# Side-chain substitutions in a nanobody against a lactoylglutathione lyase family enzyme

The target is a catechol 2,3-dioxygenase-like enzyme of the lactoylglutathione lyase family, and the binder is a nanobody, a single antibody variable domain.

Target sequence: MDTASVRYFVHDVDSSVGFYTGHLGFEVAFRAAGGFAVLSRGPLRLLLSATGGSGGATRPAADGRRPGPGGWNRIQISVDDLDGVVDELRSAGADFRNEIVVGNGGRQILLDDPSGNPVELFEPAAR

Starting nanobody sequence: QLQLVESGGGLVQPGGSLRLSCEASGFTFIFSVMGWYRQAPGKQRELVAYILGESYKEYADSVKGRFTISRDNAKNTVYLQMNSLRPEDTAIYYCAKLRMRDGVPYVSYWGKGTPVTVSS

Modelled complex:
């Protein structure tokens, strides 16, 4: 059975690989010249495509709009100690879109990667 | 604590060159977006250039072909090489740590600035 993947457009693949592997527990599954990498974290596959790269996914839309980072749709990463992870990321200079939000299912915050893609850090409520 | 310290500014004749340096501390430099802004007397601060990673670079139209942004991650330092300087390049130059949102850079932290004067 094929797994689903998520594609993020990034401005620089090497620095983005460093960010996800250094802070968020990803590992490199595949890395190609020309601005493409595949990262994995458990069952999640994250495709990193450089804006302006050579792959088909980077081509402009029919109306001329170019693929790019940003927006609100995001990968979600479950963490055991949200306060601790957030403190470490802030100390490393990472940027967040908000403060920790408390909801019925747990707590969350939106982290930006270096290109401005959102990553949700989620701490489930106790079981 | 986050710090950005610029150096390398000064007085130079038209046509001359300067290299600005900005030493960063208090954050993971290699993951950061770094940039240079400038403010001429009586004007708003304006973006000059920014760099993400080692190779993704953007420049203001007024400086393309004359200025080059670069970084040395081992020294936590970003540079601005300014060639073919003109009197209109006279300004206080600020290093900045940036964040990217929807393809647009925003300043998250300003340096103190280093003055550059281009005059005969």
């Amino acid at each position: 059975m094929d797994t689903a993947s998520v594609r993020y457009f990034v401005h620089d693949v090497d620095s983005s690989v460093g960010f996800y592997t250094g802070h968020l527990g990803f590992e490199v599954a595949f890395r190609a010249a020309g601005g493409f990498a595949v990262l994995s974290r458990g069952p999640l596959r994250l495709l990193l495509s450089a804006t302006g790269g050579s792959g088909g996914a980077t081509r402009p839309a029919a109306d001329g709009r170019r693929p790019g980072p940003g927006g609100w749709n995001r990968i979600q990463i479950s963490v055991d100690d949200l306060d601790g992870v957030v403190d470490e990321l802030r100390s490393a200079g990472a940027d967040f879109r908000n403060e920790i939000v408390v909801g019925n299912g747990g707590r969350q915050i939106l982290l930006d990667d270096p290109s401005g893609n959102p990553v949700e850090l989620f701490e489930p409520a106790a079981r | 604590q986050l710090q950005l310290v610029e150096s390398g500014g000064g007085l130079v004749q038209p046509g001359g060159s300067l290299r600005l340096s900005c030493e960063a501390s208090g954050f993971t430099f290699i993951f950061s977006v770094m940039g240079w802004y400038r403010q001429a007397p009586g004007k708003q601060r304006e973006l000059v250039a920014y760099i993400l990673g080692e190779s993704y670079k953007e420049y203001a139209d007024s400086v393309k072909g004359r200025f080059t942004i670069s970084r040395d991650n081992a020294k936590n330092t970003v540079y601005l090489q300014m060639n073919s300087l003109r009197p209109e390049d006279t300004a206080i130059y600020y290093c900045a740590k940036l964040r990217m949102r929807d393809g647009v850079p925003y300043v998250s932290y300003w340096g103190k600035g280093t003055p550059v004067t281009v005059s005969s």

The site on the target brings together several stretches of chain. One runs from the loop residues His11 and Asp12 into a helix bearing Ser15, Gly18, Phe19 and His23. Another leaves a helix at Ser91 and Ala92 and continues as a loop through Gly93, Asp95, Phe96 and Arg97. A third includes Asp112, Pro114, Ser115 and Gly116. The surface thus mixes rings, charged groups and small residues that can leave the backbone accessible.

Residues are numbered sequentially along each chain, not by an antibody scheme, and the nanobody's binding loops are called CDR1, CDR2 and CDR3. All structures and effects on binding described here are computed, and none has been tested by experiment. Each trial modifies the current lead, the best design so far. At first this is the starting nanobody, which the model cannot place on the target with confidence.

## Trial 1: Aspartate 102 to asparagine

Changing aspartate 102 to asparagine in CDR3 makes the nanobody less likely to bind, by the model. The substitution removes a negative charge while nearly preserving shape. Neither version has a reliable position on the target, so no contact explains the decline. Asp102 stays.

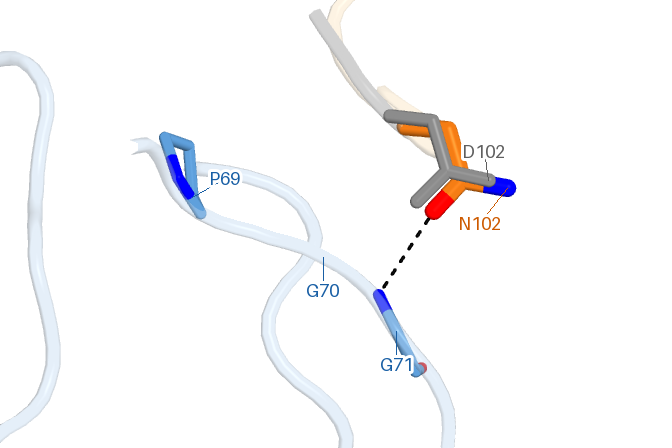
Aspartate 102 to asparagine near target Pro69, Gly70 and Gly71, with the old side chain in gray, the new one in orange and target residues in blue. Dashes in these pictures mark polar contacts in a single prediction; the discussion ignores those that don't recur across predictions.

## Trial 2: Glycine 53 to tyrosine and serine 108 to tyrosine

This trial pairs glycine 53 to tyrosine in CDR2 with serine 108 to tyrosine in CDR3, and the model finds binding less likely. Tyrosine is common in antibody interfaces, but its ring needs room, and replacing glycine also restricts the backbone. With the placement still uncertain, neither substitution can be singled out, and both are dropped.

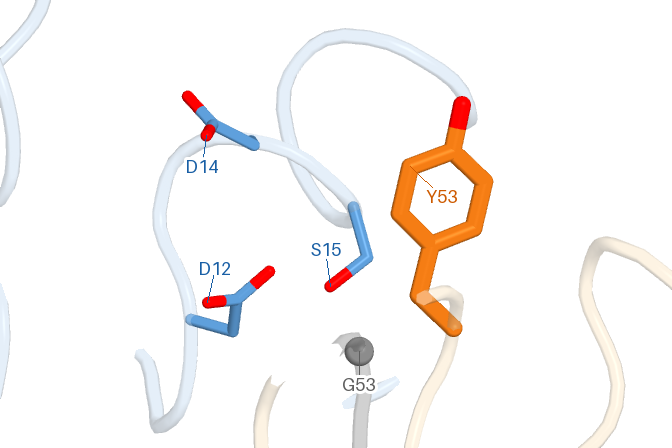
Glycine 53 to tyrosine, with target Asp12, Asp14 and Ser15.

## Trial 3: Arginine 101 to asparagine and aspartate 102 to isoleucine

With arginine 101 changed to asparagine and aspartate 102 to isoleucine, binding is predicted to be less likely. Adjacent opposite charges in CDR3 give way to a neutral amide and a branched hydrocarbon. There are no dependable contacts to compare, and the charged pair is retained.

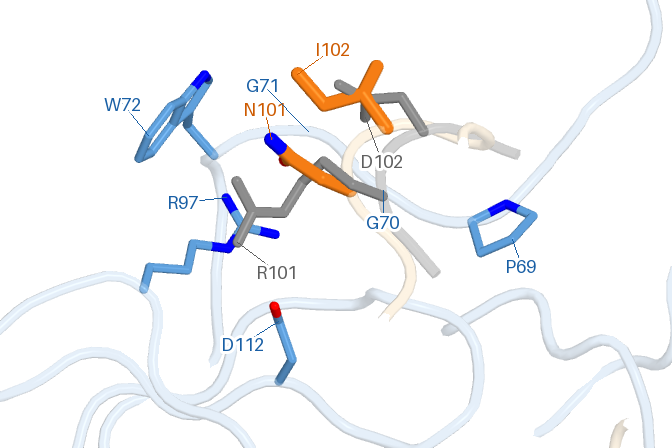
Arginine 101 to asparagine and aspartate 102 to isoleucine, with target Pro69 through Trp72, Arg97 and Asp112.

## Trial 4: Methionine 100 to tyrosine

The substitution of methionine 100 to tyrosine lowers the modeled likelihood of binding. A flexible CDR3 side chain becomes a broad, rigid ring that may be harder to accommodate, although the complex is too uncertain to show this. Met100 stays.

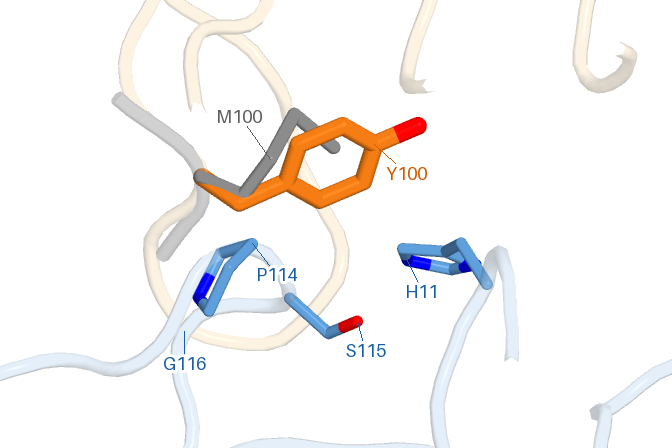
Methionine 100 to tyrosine, with target His11, Pro114, Ser115 and Gly116.

## Trial 5: Leucine 52 to tyrosine

In CDR2, leucine 52 to tyrosine gives a design that the model considers less likely to bind. Tyrosine adds length and a polar hydroxyl where leucine is compact and nonpolar. No clear binding arrangement emerges to explain the result, and the current lead keeps Leu52.

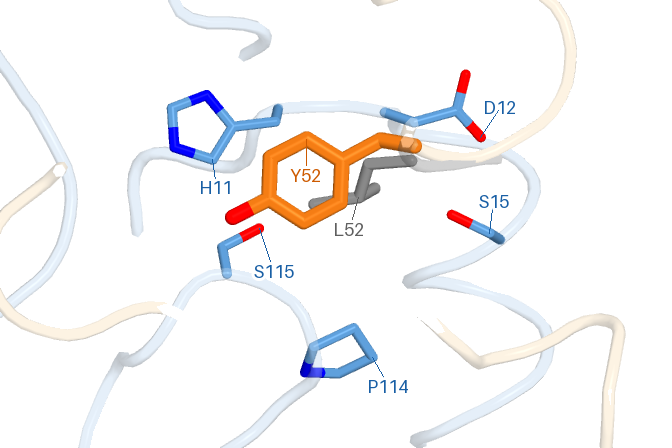
Leucine 52 to tyrosine, with target His11, Asp12, Ser15, Pro114 and Ser115.

## Trial 6: Lysine 97 to asparagine

Changing lysine 97 to asparagine, at the base of CDR3, leaves the nanobody less likely to bind in the model. The side chain loses both reach and positive charge, but without a trustworthy placement it is unclear which matters. Lys97 is retained.

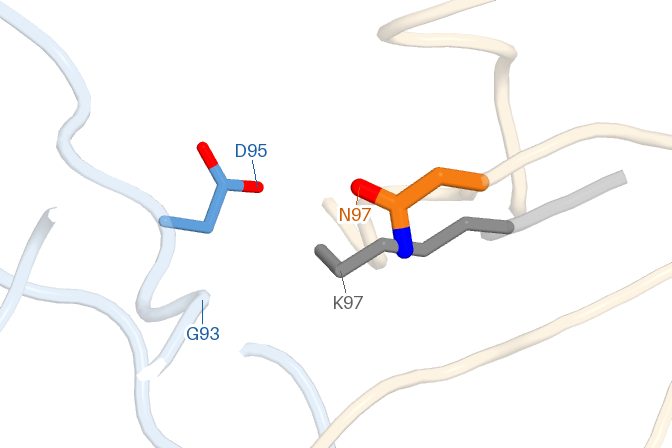
Lysine 97 to asparagine, with target Gly93 and Asp95.

## Trial 7: Arginine 99 to leucine

When arginine 99 is changed to leucine, the predicted chance of binding falls. Leucine cannot form the salt bridges or side-chain hydrogen bonds open to this CDR3 arginine, though neither structure is firm enough to identify a lost partner. The starting nanobody remains the current lead.

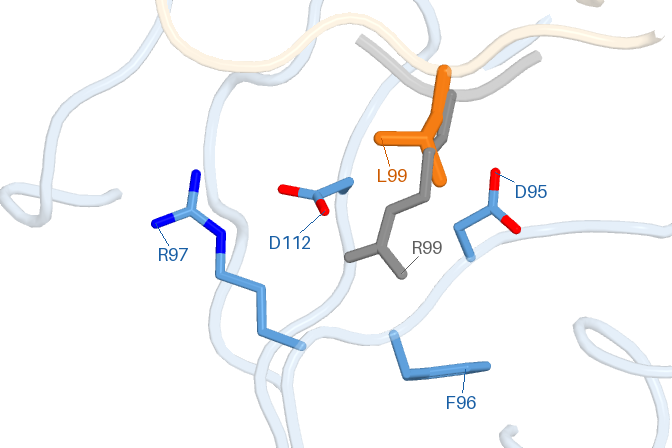
Arginine 99 to leucine, with target Asp95, Phe96, Arg97 and Asp112.

## Trial 8: Isoleucine 30 to leucine and phenylalanine 31 to tyrosine

Two CDR1 substitutions, isoleucine 30 to leucine and phenylalanine 31 to tyrosine, together make the nanobody far more likely to bind, by the model. It now takes a defined position on the target. Tyr31 lies against target Ser15, Gly18, Phe19, His23 and Pro114 and forms a hydrogen bond with His23. Leu30 only grazes target Ser15.

Tyrosine appears well suited to this patch. Target Gly18 has no side chain, which leaves room for a ring against the helix, while Phe19 and Pro114 offer nonpolar surface and His23 offers a partner for the hydroxyl. The contacts suggest that Tyr31 matters more, but the trial does not separate the substitutions. Both enter the current lead.

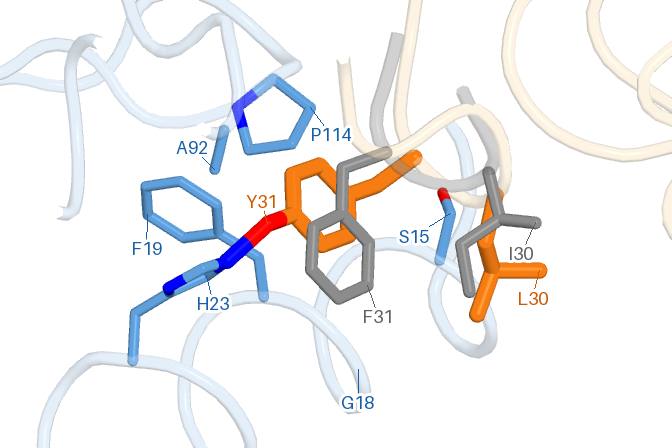
Isoleucine 30 to leucine and phenylalanine 31 to tyrosine, with target Ser15, Gly18, Phe19, His23, Ala92 and Pro114.

## Trial 9: Methionine 100 to threonine

Changing methionine 100 to threonine makes predicted binding far less likely. In the current lead, Met100 only brushes target His11, Asp112, Pro114, Ser115 and Gly116, yet with threonine the nanobody loses its defined position altogether.

Such light contacts do not readily explain so large an effect. Since tyrosine also fares worse here, one inference is that a slender, flexible side chain fits where a ring or a short, branched one does not. Met100 stays.

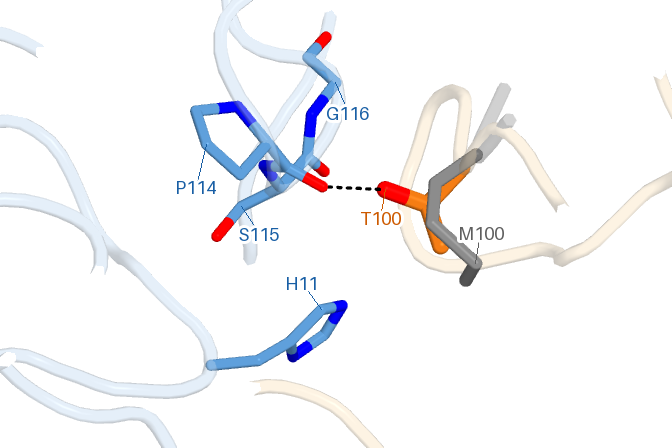
Methionine 100 to threonine, with target His11, Pro114, Ser115 and Gly116.

## Trial 10: Valine 104 to glycine

With valine 104 changed to glycine, the model rates the nanobody more likely to bind. Neither residue makes a consistent contact with the target, so the interface offers no direct explanation. Glycine permits backbone angles that valine disfavors and may help CDR3 adopt a suitable shape. Gly104 is carried forward.

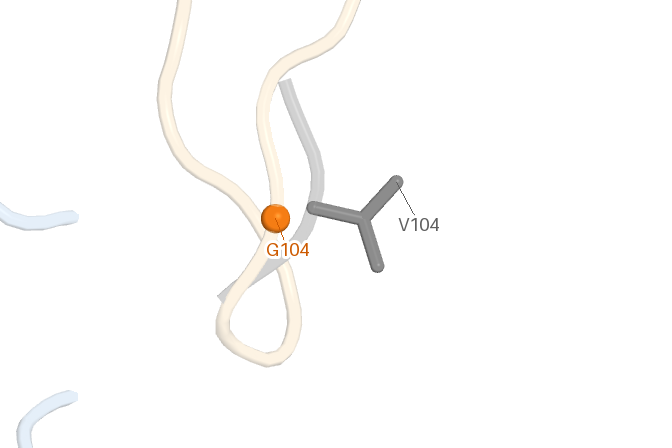
Valine 104 to glycine, with no target residue close enough to be drawn.

## Trial 11: Tyrosine 31 to asparagine and arginine 99 to glycine

Combining tyrosine 31 to asparagine with arginine 99 to glycine yields a design that is far less likely to bind, by the model. Asn31 still rests on target Gly18 and Phe19, but it lacks the tyrosine's packing against Ser15, His23 and Pro114 and its hydrogen bond to His23. Arg99 packs against target Asp95 and forms a salt bridge with it, whereas Gly99 scarcely reaches that residue.

New hydrogen bonds appear elsewhere, joining the binder's Gly53 backbone to target Ser15, Arg101 to the backbone of target Phe96, and Asp102 to the backbone of target Gly71. They apparently fail to offset the losses, which cannot be apportioned between the substitutions. Both are discarded.

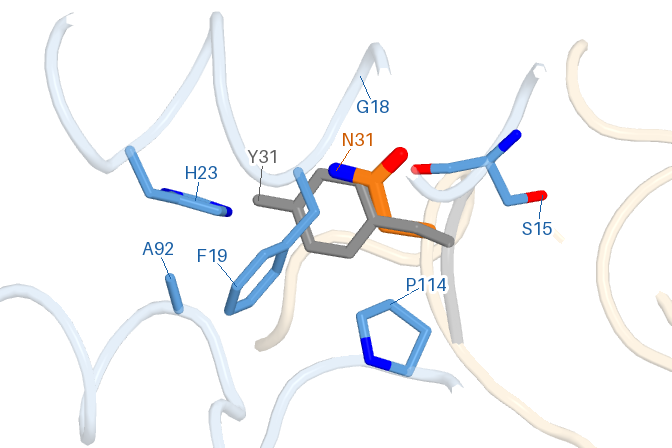
Tyrosine 31 to asparagine, with target Ser15, Gly18, Phe19, His23, Ala92 and Pro114.

## Trial 12: Leucine 30 to proline

After the substitution of leucine 30 to proline, the model finds the nanobody about as likely to bind as before. Proline, like leucine, only skims target Ser15, but its neighbors adjust. Binder Thr28 gains a hydrogen bond to the backbone of target Ala92. Tyr31 loses its packing against target Ser15 and Pro114 and exchanges its hydrogen bond to His23 for one to the Gly18 backbone.

The gains and losses may roughly cancel, which suggests that the His23 bond is replaceable when other contacts form. The current lead keeps Leu30.

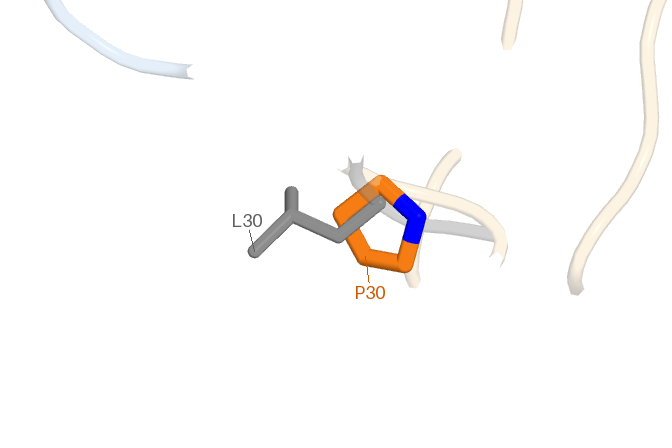
Leucine 30 to proline, with no target residue near enough to be shown.

## Trial 13: Tyrosine 31 to phenylalanine and leucine 52 to phenylalanine

Changing tyrosine 31 to phenylalanine along with leucine 52 to phenylalanine sharply lowers the modeled likelihood of binding. In the current lead, Tyr31 sits on the target helix and Leu52 lies against target His11 and Asp12. The variant can no longer be placed reliably.

Phenylalanine at position 31 also accompanies the uncertain placement of the starting design, which hints that the hydroxyl matters. However, tyrosine at position 52 is unfavorable on its own in trial 5, so a ring there may contribute too. Neither substitution is kept.

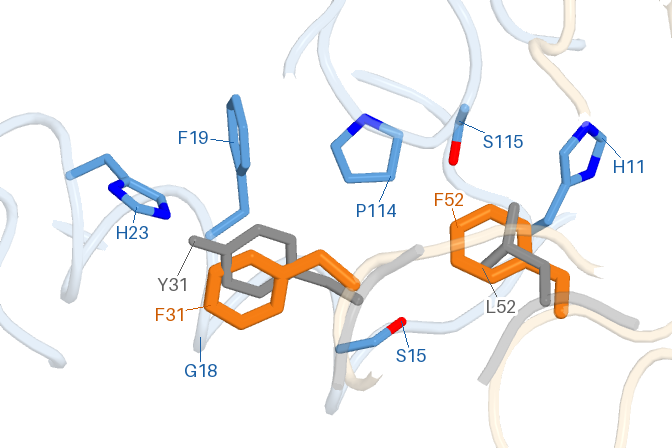
Tyrosine 31 to phenylalanine and leucine 52 to phenylalanine, with target His11, Ser15, Gly18, Phe19, His23 and Pro114.

## Trial 14: Tyrosine 31 to lysine and leucine 52 to serine

Tyrosine 31 to lysine, made together with leucine 52 to serine, leaves binding far less likely according to the model. The defined arrangement again disappears. Lysine puts a flexible, charged chain where a flat ring meets the target helix, and serine offers little of leucine's surface to target His11 and Asp12. Lost packing at either position could be responsible, and the current lead is unchanged.

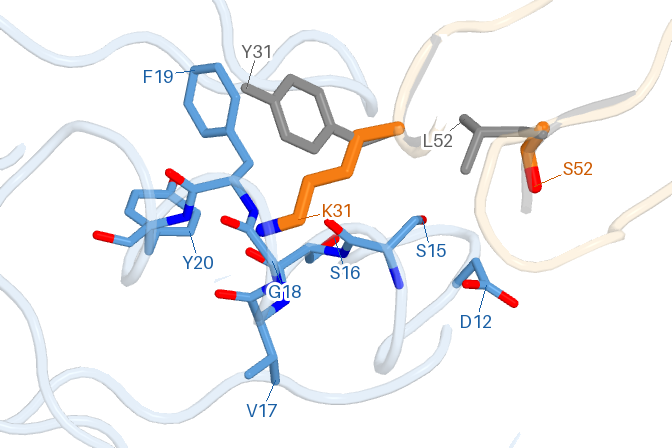
Tyrosine 31 to lysine and leucine 52 to serine, with the variant laid onto the earlier design's pose beside target Asp12 and Ser15 through Tyr20.

## Trial 15: Phenylalanine 27 to serine and valine 33 to phenylalanine

In CDR1, phenylalanine 27 to serine and valine 33 to phenylalanine make the design less likely to bind, by the model. Position 27 remains in only light contact with the target around Ser91 and Gly93. Where Val33 grazes target Pro114, the larger Phe33 packs against His11, and binder Ser32 gains a hydrogen bond to the backbone of target Gly93.

Meanwhile, Leu52 loses its packing against target His11, Tyr31 loses its packing against target Ser15, and the backbone hydrogen bond between Thr28 and target Ala92 breaks. The new contacts seem to come at the expense of established ones, though either substitution could cause the shift. Both are dropped.

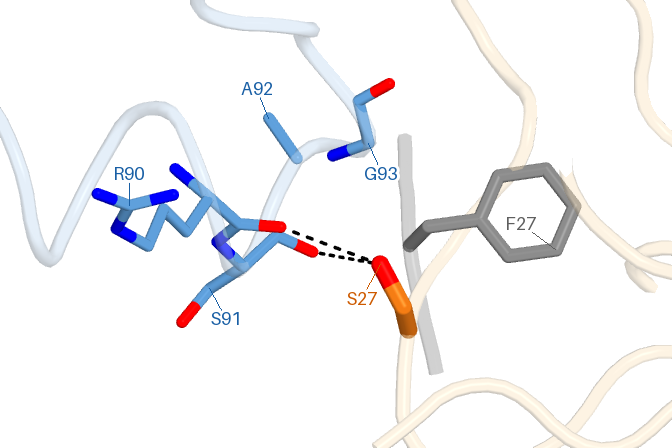
Phenylalanine 27 to serine, with target Arg90, Ser91, Ala92 and Gly93.

## Trial 16: Glutamate 58 to lysine

Changing glutamate 58 to lysine in CDR2 makes binding more likely in the model. Neither side chain touches the target consistently, so contacts do not account for the gain. The charge reversal might improve longer-range attraction to acidic target residues such as Asp12. Lys58 joins the current lead.

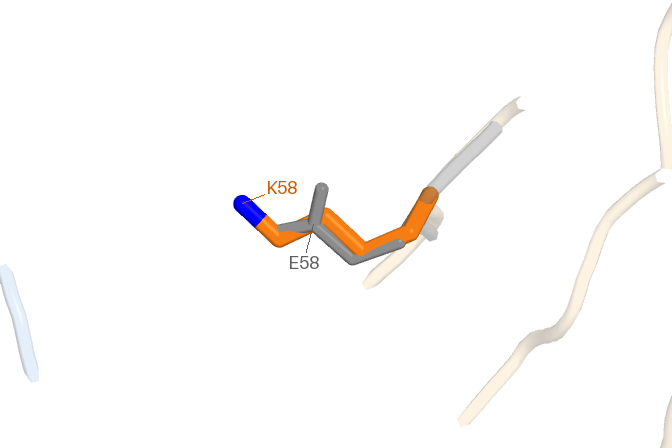
Glutamate 58 to lysine, with no target residue close enough to appear.

## The final design

The best design carries isoleucine 30 to leucine, phenylalanine 31 to tyrosine, valine 104 to glycine and glutamate 58 to lysine. By the model, it is far more likely to bind than the starting nanobody, and its interface is predicted with moderate confidence.

Final nanobody sequence: QLQLVESGGGLVQPGGSLRLSCEASGFTFLYSVMGWYRQAPGKQRELVAYILGESYKKYADSVKGRFTISRDNAKNTVYLQMNSLRPEDTAIYYCAKLRMRDGGPYVSYWGKGTPVTVSS

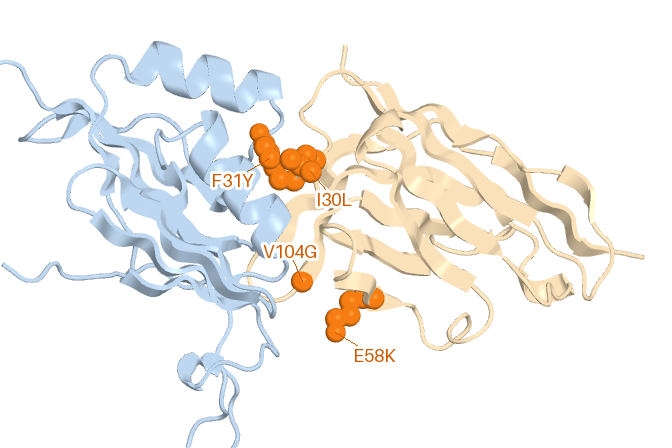
The whole final complex, with the target in pale blue, the nanobody in pale orange and the side chains that differ from the start as orange spheres.

## What this target wants from a binder

The predictions favor an aromatic ring with a hydrogen-bonding tip at position 31, where tyrosine covers target Ser15, Gly18, Phe19 and Pro114 and bonds to His23. Nearby, the backbone of binder Thr28 pairs with that of target Ala92. In CDR2, they favor a medium-sized aliphatic side chain at position 52, where leucine meets target His11, Asp12 and Pro114, with binder Tyr56 also resting on His11.

In CDR3, the predictions favor keeping long, flexible side chains. In the final complex, Lys97 forms a hydrogen bond to the backbone of target Gly93, Arg99 packs against target Asp95, and Met100 lies on target Ser115. Arg101 forms a salt bridge with target Asp112, although it also sits against the like charge of target Arg97. Away from direct contact, glycine at position 104 and lysine at position 58 are preferred, while position 30 accepts leucine or proline.

The model disfavors tyrosine at position 52, tyrosine or threonine at position 100, and the neutral replacements tried for Lys97, Arg99 and Asp102. Replacing Tyr31 or Arg101 also appears best avoided, as does changing Phe27 and Val33 or putting tyrosines at positions 53 and 108, although the evidence for these comes only from paired substitutions.